# Mutations in a nanobody against TsaE

The starting design was a 116-residue nanobody (VHH) placed against a patch of helices, loops and strands on TsaE, a tRNA threonylcarbamoyladenosine biosynthesis protein from Pseudomonadota. All structures and binding outcomes here were computed, and none was measured experimentally.

Target: MKSYLATSEDTEQFGAKLWQVLPPKALVFLQGDLGAGKTTLVRGFLRAGGFSGAIKSPTYTLVEEYSIGTQKIFHFDLYRLSEPEELEWIGINDYFDQNSLCFIEWPTKGAGFLPMPDYEISLMNHGSGRQIIMQTLKNL

Starting design: QVQLQESGGGLVQAGGSLRLSCAASGNISSIDAVGWYRQAPGKEREFVAGIFRSRTNYADSVKGRFTISRDNAKNTVYLQMNSLKPEDTAVYYCAALGFALEKTYWGQGTQVTVSS

This is the structural model for those sequences.
Amino acid sequence: MKSYLATSEDTEQFGAKLWQVLPPKALVFLQGDLGAGKTTLVRGFLRAGGFSGAIKSPTYTLVEEYSIGTQKIFHFDLYRLSEPEELEWIGINDYFDQNSLCFIEWPTKGAGFLPMPDYEISLMNHGSGRQIIMQTLKNL
Amino acid sequence: QVQLQESGGGLVQAGGSLRLSCAASGNISSIDAVGWYRQAPGKEREFVAGIFRSRTNYADSVKGRFTISRDNAKNTVYLQMNSLKPEDTAVYYCAALGFALEKTYWGQGTQVTVSS
Repeated sequence: MKSYLATSEDTEQFGAKLWQVLPPKALVFLQGDLGAGKTTLVRGFLRAGGFSGAIKSPTYTLVEEYSIGTQKIFHFDLYRLSEPEELEWIGINDYFDQNSLCFIEWPTKGAGFLPMPDYEISLMNHGSGRQIIMQTLKNL
Repeated sequence: QVQLQESGGGLVQAGGSLRLSCAASGNISSIDAVGWYRQAPGKEREFVAGIFRSRTNYADSVKGRFTISRDNAKNTVYLQMNSLKPEDTAVYYCAALGFALEKTYWGQGTQVTVSS
């Protein structure tokens, strides 16, 4: 799936659509440069699900955790990861084994220590806005 | 600036137990995760056990025999090693990870030797 996002509000609306289409258990990789709108996308997703609290970027904390009713959501940012092997220290696969939806920003920083995602979402510069591409990698 | 000091290594017979300690000092508020690694002669350094927030994880080779735990009052992480095998012989390293600083801190290592 491919779409043009002219504004940050369009990015949030794409995130809101993801709340409607993503299964309750999934691993989602978010690709894109710094400032491409990855966190804005996750904010839109969480708001559409009814989360009203503060939504913080996990850049300095590695992971932020959210609960919406019985739905668990984990939002990772691997940007500040020094070595991929450090994912072993945090037990990252235990997060994926839960009945939860996981978003991972900067997944290439964890190369070799992350499983194949169910979905990959790429945000790229295009004119004055962004192009978003979403691919399903596992489930048909 | 974080300093890690390992202790508790030594010589033990197969089937025996040891408890390793990793005491942290300095800017310990910057530490997000702590792990134990080991390196046997002629082998690559391998992951043993890790603790992050309330979660623990283990390498398959030690699961069920080793337990990692934390005493926050003492800023110390422990590795309880039971049912030791000669294959567990290695230098054991404590390591600490600080995401805000993009920095890994390593201890000096402690020798564990398991005789048959």

Numbering is sequential along each chain and follows no antibody scheme. The target's W89 lay among the binder's framework residues Y37 and F47 and CDR3 residues A95, L97 and T104, with Y37 also hydrogen bonding to it. In CDR2, F52 rested on target L62, V63 and I90, R53 bonded to the backbone of target T61 and V63, and R55 met target Y95. CDR3 also ran alongside target R80 and S82.

Each design was compared with the reference, meaning the best design up to that point.

## N57H/A95V

When N57H/A95V was introduced into the starting design, predicted binding held steady. In CDR2, H57 kept the asparagine's hydrogen bonds to the backbone of target E88 and W89, added one to G91 and packed more broadly. In CDR3, V95 lay against target W89 as alanine had. Bonds from binder R55 to target Y95 and from binder F99 to target R80 disappeared, perhaps offsetting the gains. Neither mutation was kept.

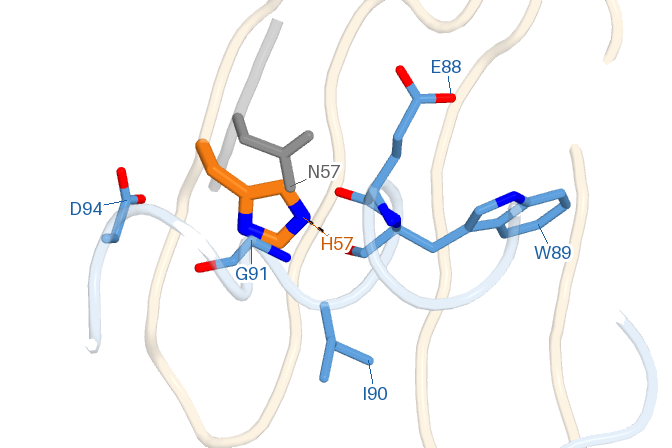
N57H beside target E88, W89, I90 and G91, with the old side chain in gray, the new one in orange and target residues in blue. Each close-up shows one of several predicted models, with close polar atoms joined by dashes; some don't hold up in repeat predictions, and the text doesn't count them.

## G35A/E102R

The G35A/E102R variant was predicted to bind far more strongly and became the reference. In CDR1, A35 packed against target W89, which glycine had only grazed. In CDR3, R102 kept the glutamate's packing against target R80 and its main-chain bond to S82, and added a hydrogen bond to the R80 backbone. Either mutation could have driven the gain, which came despite the nearby positive charge of target K109.

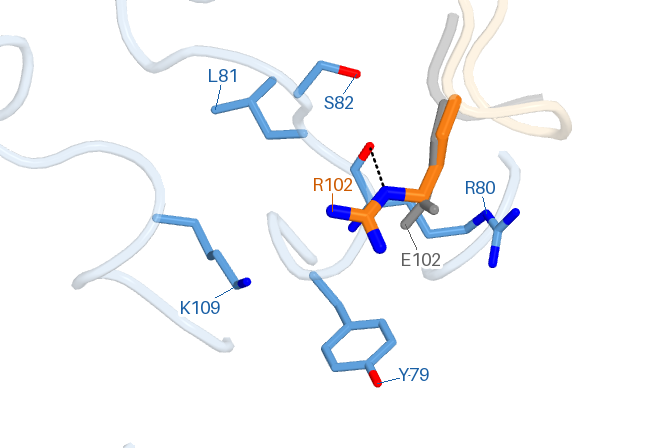
E102R with target Y79, R80, S82 and K109.

## I51R/R102F

Once I51R/R102F was in the sequence, computed affinity was lower, and the pair was dropped. Position 51 in CDR2 stayed at the fringe of target W89. F102 lay against target R80 and L81 but made none of the arginine's hydrogen bonds, and binder A33 lost its packing with target W89. The missing bonds may explain the decline, though I51R could have contributed.

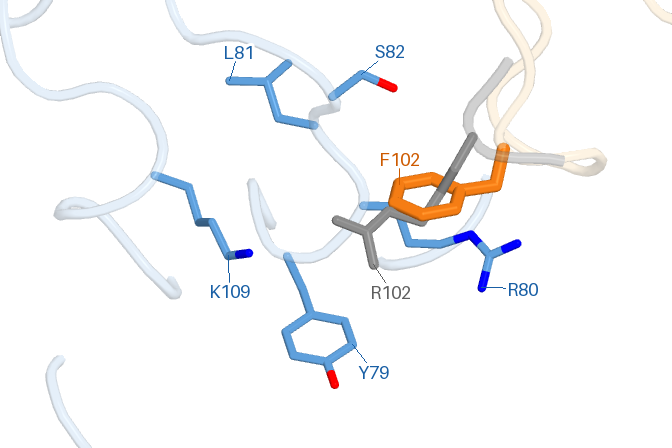
R102F with target R80, L81, S82 and K109.

## G50P/A96E

In the predictions, G50P/A96E appeared to compromise binding severely, and it was discarded. G50 in CDR2 and A96 in CDR3 had only brushed target W89. The variant could not be placed reliably, so its contacts offered no explanation. Proline's rigid backbone or glutamate's charge may have disturbed the surface that received the tryptophan.

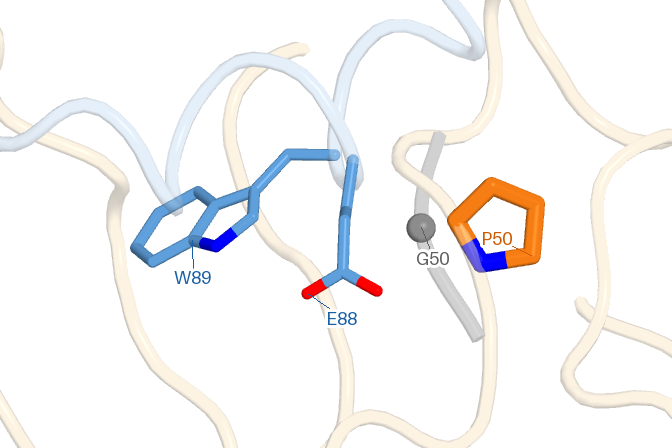
G50P near target E88 and W89, with the variant laid onto the earlier design's pose.

## G50I/A100Y

When G50I/A100Y entered the reference, modelled binding declined sharply, and neither mutation was retained. A100 in CDR3 had bonded to target R80 through its main chain, but this variant had no dependable pose. Both replacements of binder G50 fared badly, which could mean that space there was tight, although each came with a second mutation.

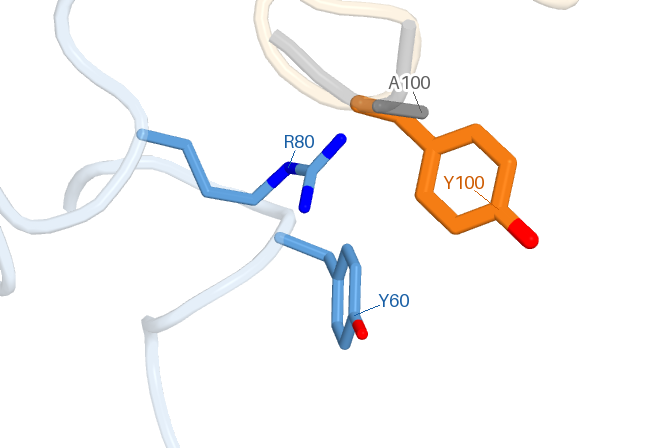
A100Y with target Y60 and R80.

## F99L

The F99L variant was expected to bind more strongly and became the reference. Phenylalanine at this CDR3 position had rested on target L62. Leucine reached target T61, L62 and R80 while preserving the main-chain bond to R80, and binder R102 gained a bond to the backbone of target Y79. The smaller, branched side chain probably fitted between these target loops better than a flat ring.

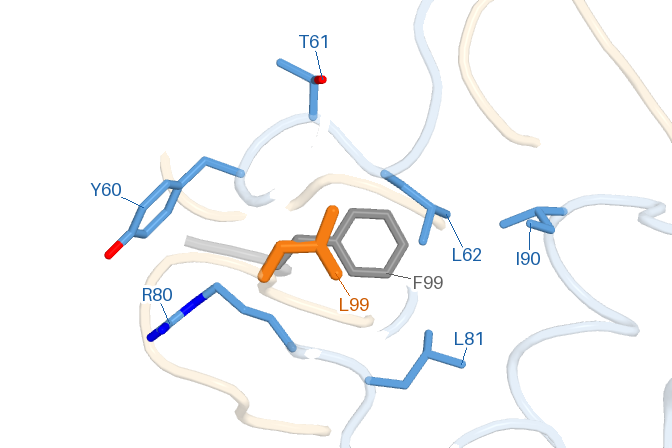
F99L among target T61, L62, R80 and I90.

## A33F/R53H

With A33F/R53H in the sequence, predicted affinity was much lower, and the reference stood. In CDR1, F33 pressed against target L62, W89 and I90, where alanine had made little contact. H53, however, had no stable contact to replace the arginine's bonds to the backbone of target T61 and V63. Binder R102 also lost its main-chain bond to target S82. Crowding at 33, the lost anchor at 53, or both may have been responsible.

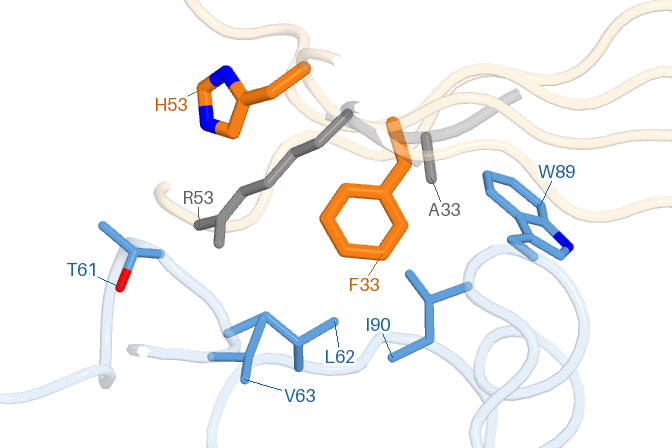
A33F/R53H with target T61, L62, V63, W89 and I90.

## N57S

By computation, N57S appeared to be neutral, and it was not carried forward. Serine preserved the hydrogen bond to the backbone of target E88 and gave up the packing against G91, suggesting that this packing contributed little.

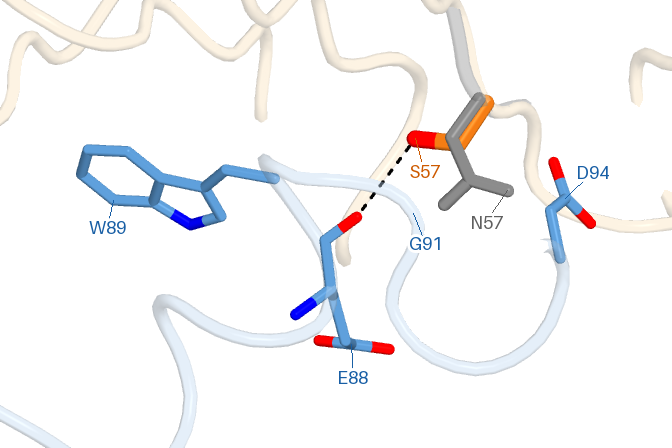
N57S beside target E88, W89 and G91.

## A33W/L99Y

When A33W/L99Y was introduced, predicted binding fell steeply, and the pair was rejected. No trustworthy pose emerged. Binder A33 had sat at the edge of target W89 and I90, and binder L99 had fitted against target T61, L62 and R80. Large aromatic rings may have overfilled either site.

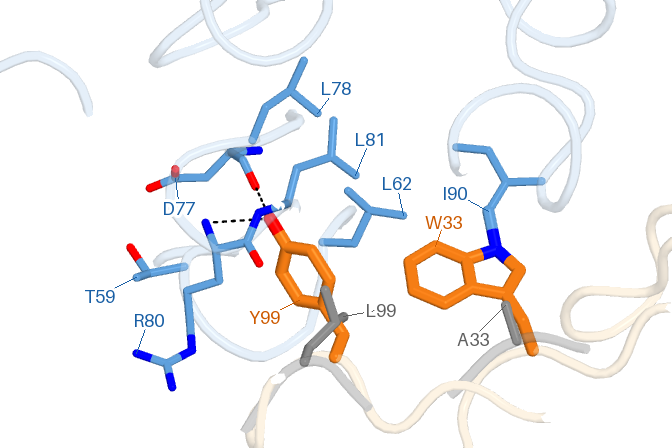
A33W/L99Y with target L62, R80, L81 and I90.

## L97Y/K103Y

The L97Y/K103Y variant was predicted to bind far less strongly and was set aside. In CDR3, Y97 kept the leucine's contacts with target E86 and W89, added packing with L81 and S82, and bonded to the backbone of R80 and S82. Y103 lost the lysine's faint contact with target S82, and binder R102 lost its main-chain bond there. The added contacts did not explain the result, though fitting in a tyrosine may have strained CDR3.

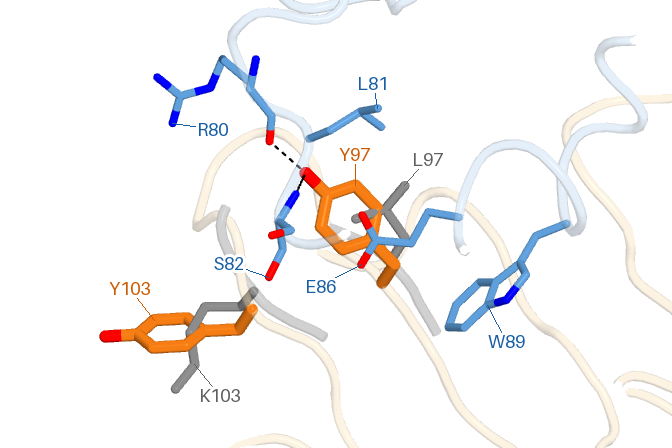
L97Y/K103Y with target R80, L81, S82, E86 and W89.

## N57R/R102P

Once N57R/R102P was present, computed affinity was far lower, and the reference was unchanged. The variant's placement was too uncertain for contacts to be read. Proline lacks both a backbone NH and arginine's polar tip, so it plausibly broke the bonds from binder position 102 to target S82 and Y79. The long arginine at binder position 57 may also have fitted poorly near target G91.

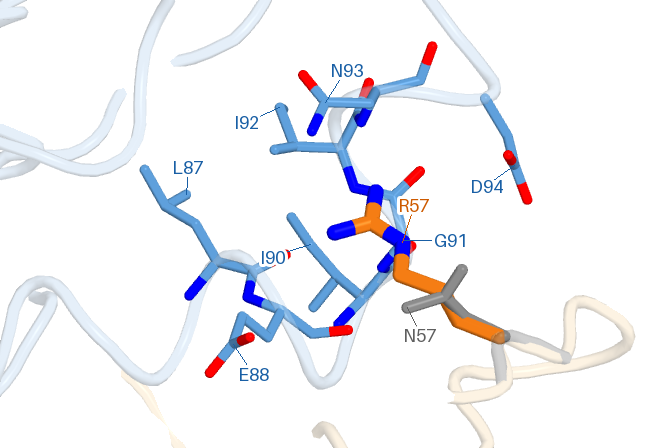
N57R near target E88, G91 and D94, with the variant laid onto the earlier design's pose.

## R102E

In the modelling, R102E appeared to compromise binding heavily, so arginine stayed. Restoring the starting glutamate was enough to leave the binder without a reliable pose. This suggested that E102R had mattered in the earlier G35A/E102R gain. Nearby target R80 and K109 might seem to invite an acid, but arginine's ability to donate a hydrogen bond to the target backbone may have counted for more.

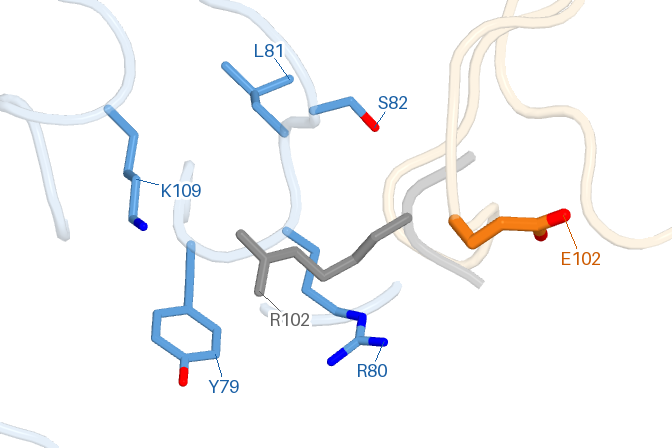
R102E near target Y79, R80 and K109, with the variant laid onto the earlier design's pose.

## V34N/G98S

When V34N/G98S was added, predicted binding improved, and this design became the reference. N34 in CDR1 just grazed target W89, where valine had made no lasting contact. Position 98 in CDR3 had no steady contact before or after, and binder R102 lost its main-chain bond to target S82. The contacts did not account for the gain, which may have come from a change in loop conformation.

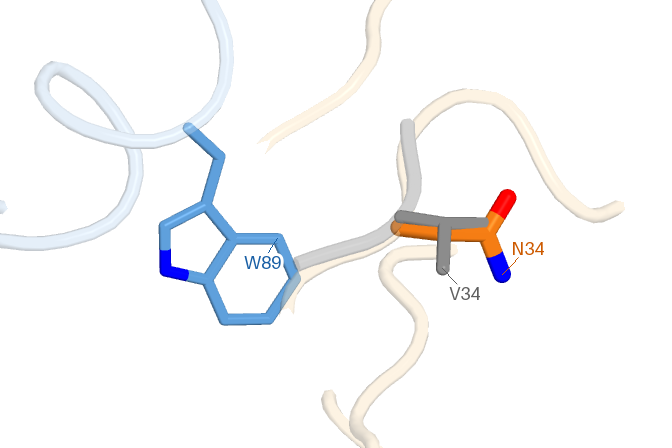
V34N with target W89.

## N57H

The N57H variant was expected to bind about as strongly as the reference and was not adopted. Histidine stayed against target G91 but lost the bond to the E88 backbone. Serine had made the opposite trade, so neither contact seemed essential by itself.

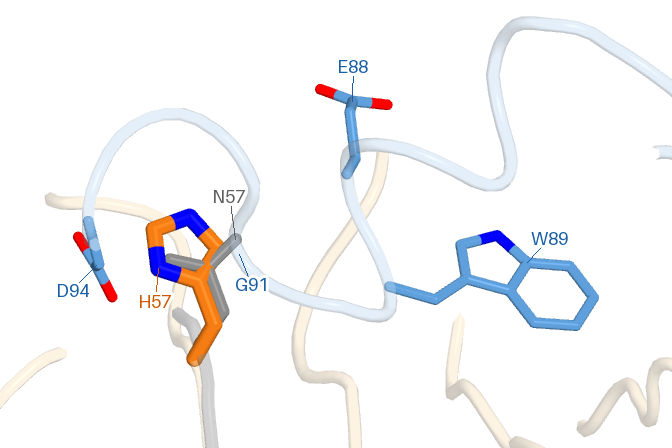
N57H beside target E88, W89, G91 and D94.

## T56I/R102L

With T56I/R102L in place, modelled affinity was much lower, and both mutations were dropped. Position 56 in CDR2 remained in marginal contact with target D94. L102 packed against target R80 and recovered the main-chain bond to S82, but lost the bond to the Y79 backbone. Binder T104 also lost its bond to target S82. The result fitted a need for arginine's polar tip, although T56I was not tested alone.

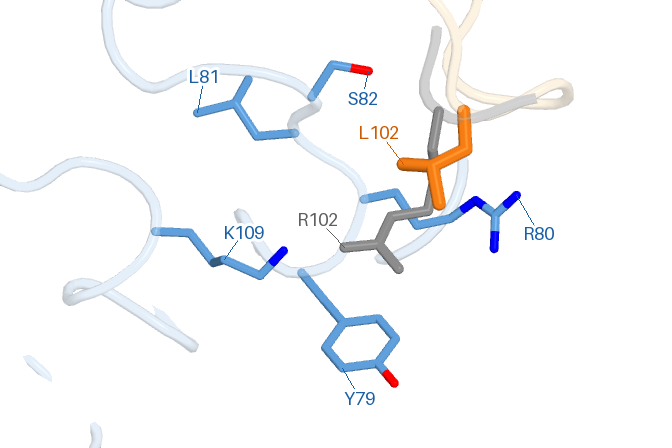
R102L with target Y79, R80, S82 and K109.

## A33W

In the predictions, A33W alone appeared to weaken binding greatly, and it was rejected. The binder shifted on the target. Where alanine had bordered target W89 and I90, W33 lay against target F29, P115, M116 and P117 and bonded to the L114 backbone. The original interface probably had no room for so large a ring, in line with the earlier designs carrying aromatics at 33.

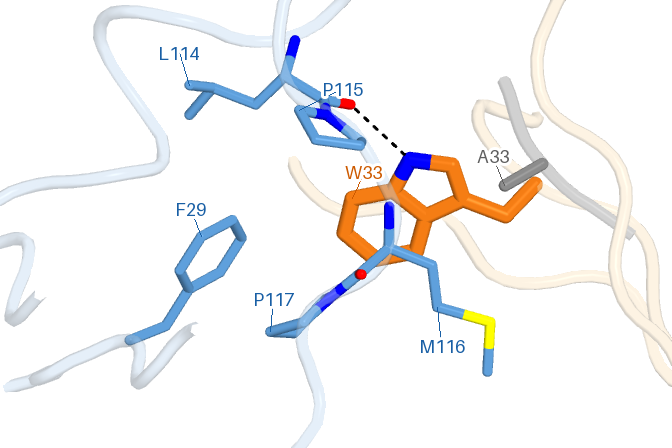
A33W with target F29, L114, P115, M116 and P117, with the old binder laid onto the new pose.

## A96G

When A96G was introduced, computed binding stayed about level, and alanine was retained. Both residues only skimmed target W89, so the methyl group probably added little to the interface.

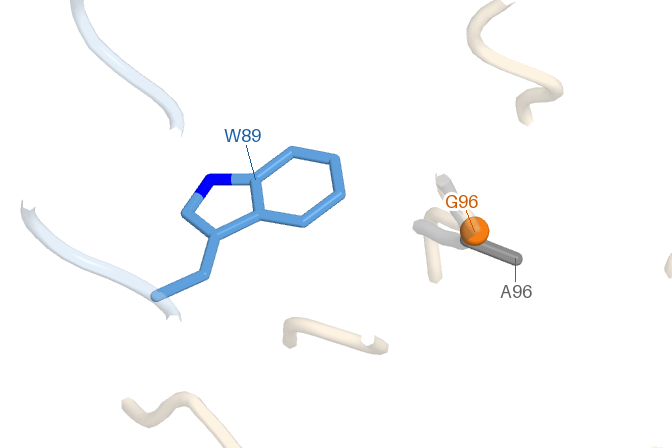
A96G with target W89.

## A35V/T104D

The A35V/T104D variant was predicted to bind much less strongly and was discarded. Binder T104 had hydrogen bonded to target S82 and E86, whereas D104 lost those bonds and put a negative charge beside E86. V35 still touched target W89, but its surroundings changed: binder F47 lost its packing on that tryptophan, binder W106 gained some, and binder N57 moved its bond from the backbone of target E88 to that of W89. Charge repulsion was a likely cause, and valine's bulk may have added to it.

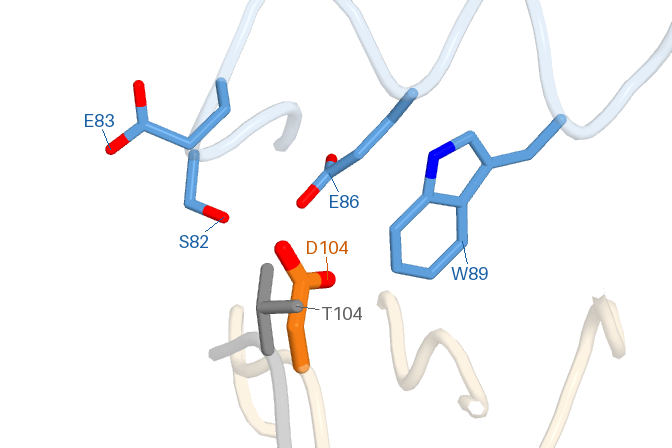
T104D with target S82, E83, E86 and W89.

## The final design: V34N/G35A/G98S/F99L/E102R

The best design overall combined G35A/E102R, F99L and V34N/G98S. It was predicted to bind far better than the start, and its interface was modelled with confidence.

Final design: QVQLQESGGGLVQAGGSLRLSCAASGNISSIDANAWYRQAPGKEREFVAGIFRSRTNYADSVKGRFTISRDNAKNTVYLQMNSLKPEDTAVYYCAALSLALRKTYWGQGTQVTVSS

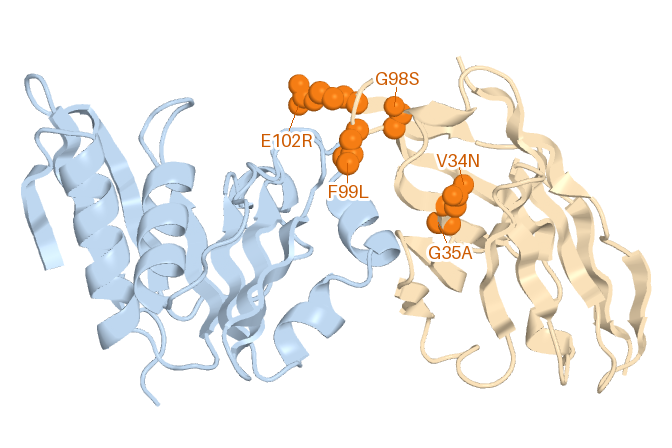
The whole final complex, with the target in pale blue, the binder in pale orange and side chains that differ from the start as orange spheres.

## What TsaE wants from a binder

The predictions favored a close, largely hydrophobic seat for target W89, formed by binder A35, Y37, F47, A95, L97 and T104. Y37 hydrogen bonded to the tryptophan, and the neutral hydroxyl of T104 suited target S82 and E86. In CDR2, aromatic F52 covered target L62, V63 and I90, R53 held the backbone of target T61 and V63, and R55 met target Y95 and formed a salt bridge with E65. Several of these binder residues were never varied, so their importance was inferred from contacts alone.

The clearest preferences were in CDR3: leucine over phenylalanine at 99, and arginine at 102 to lie along target R80 and bond to the neighboring backbone. Binder N34 and S98 helped as a pair, for unclear reasons. Binder position 57 accepted asparagine, serine or histidine, and 96 accepted alanine or glycine.

The predictions argued against large aromatics at binder position 33 and against replacing R102. Less certainly, since the mutations came in pairs, they disfavored replacing binder G50 or R53, tyrosine at 97, and acids at 96 or 104. Overall they favored side chains that fitted the available space, as bulkier ones could add contacts without improving predicted binding.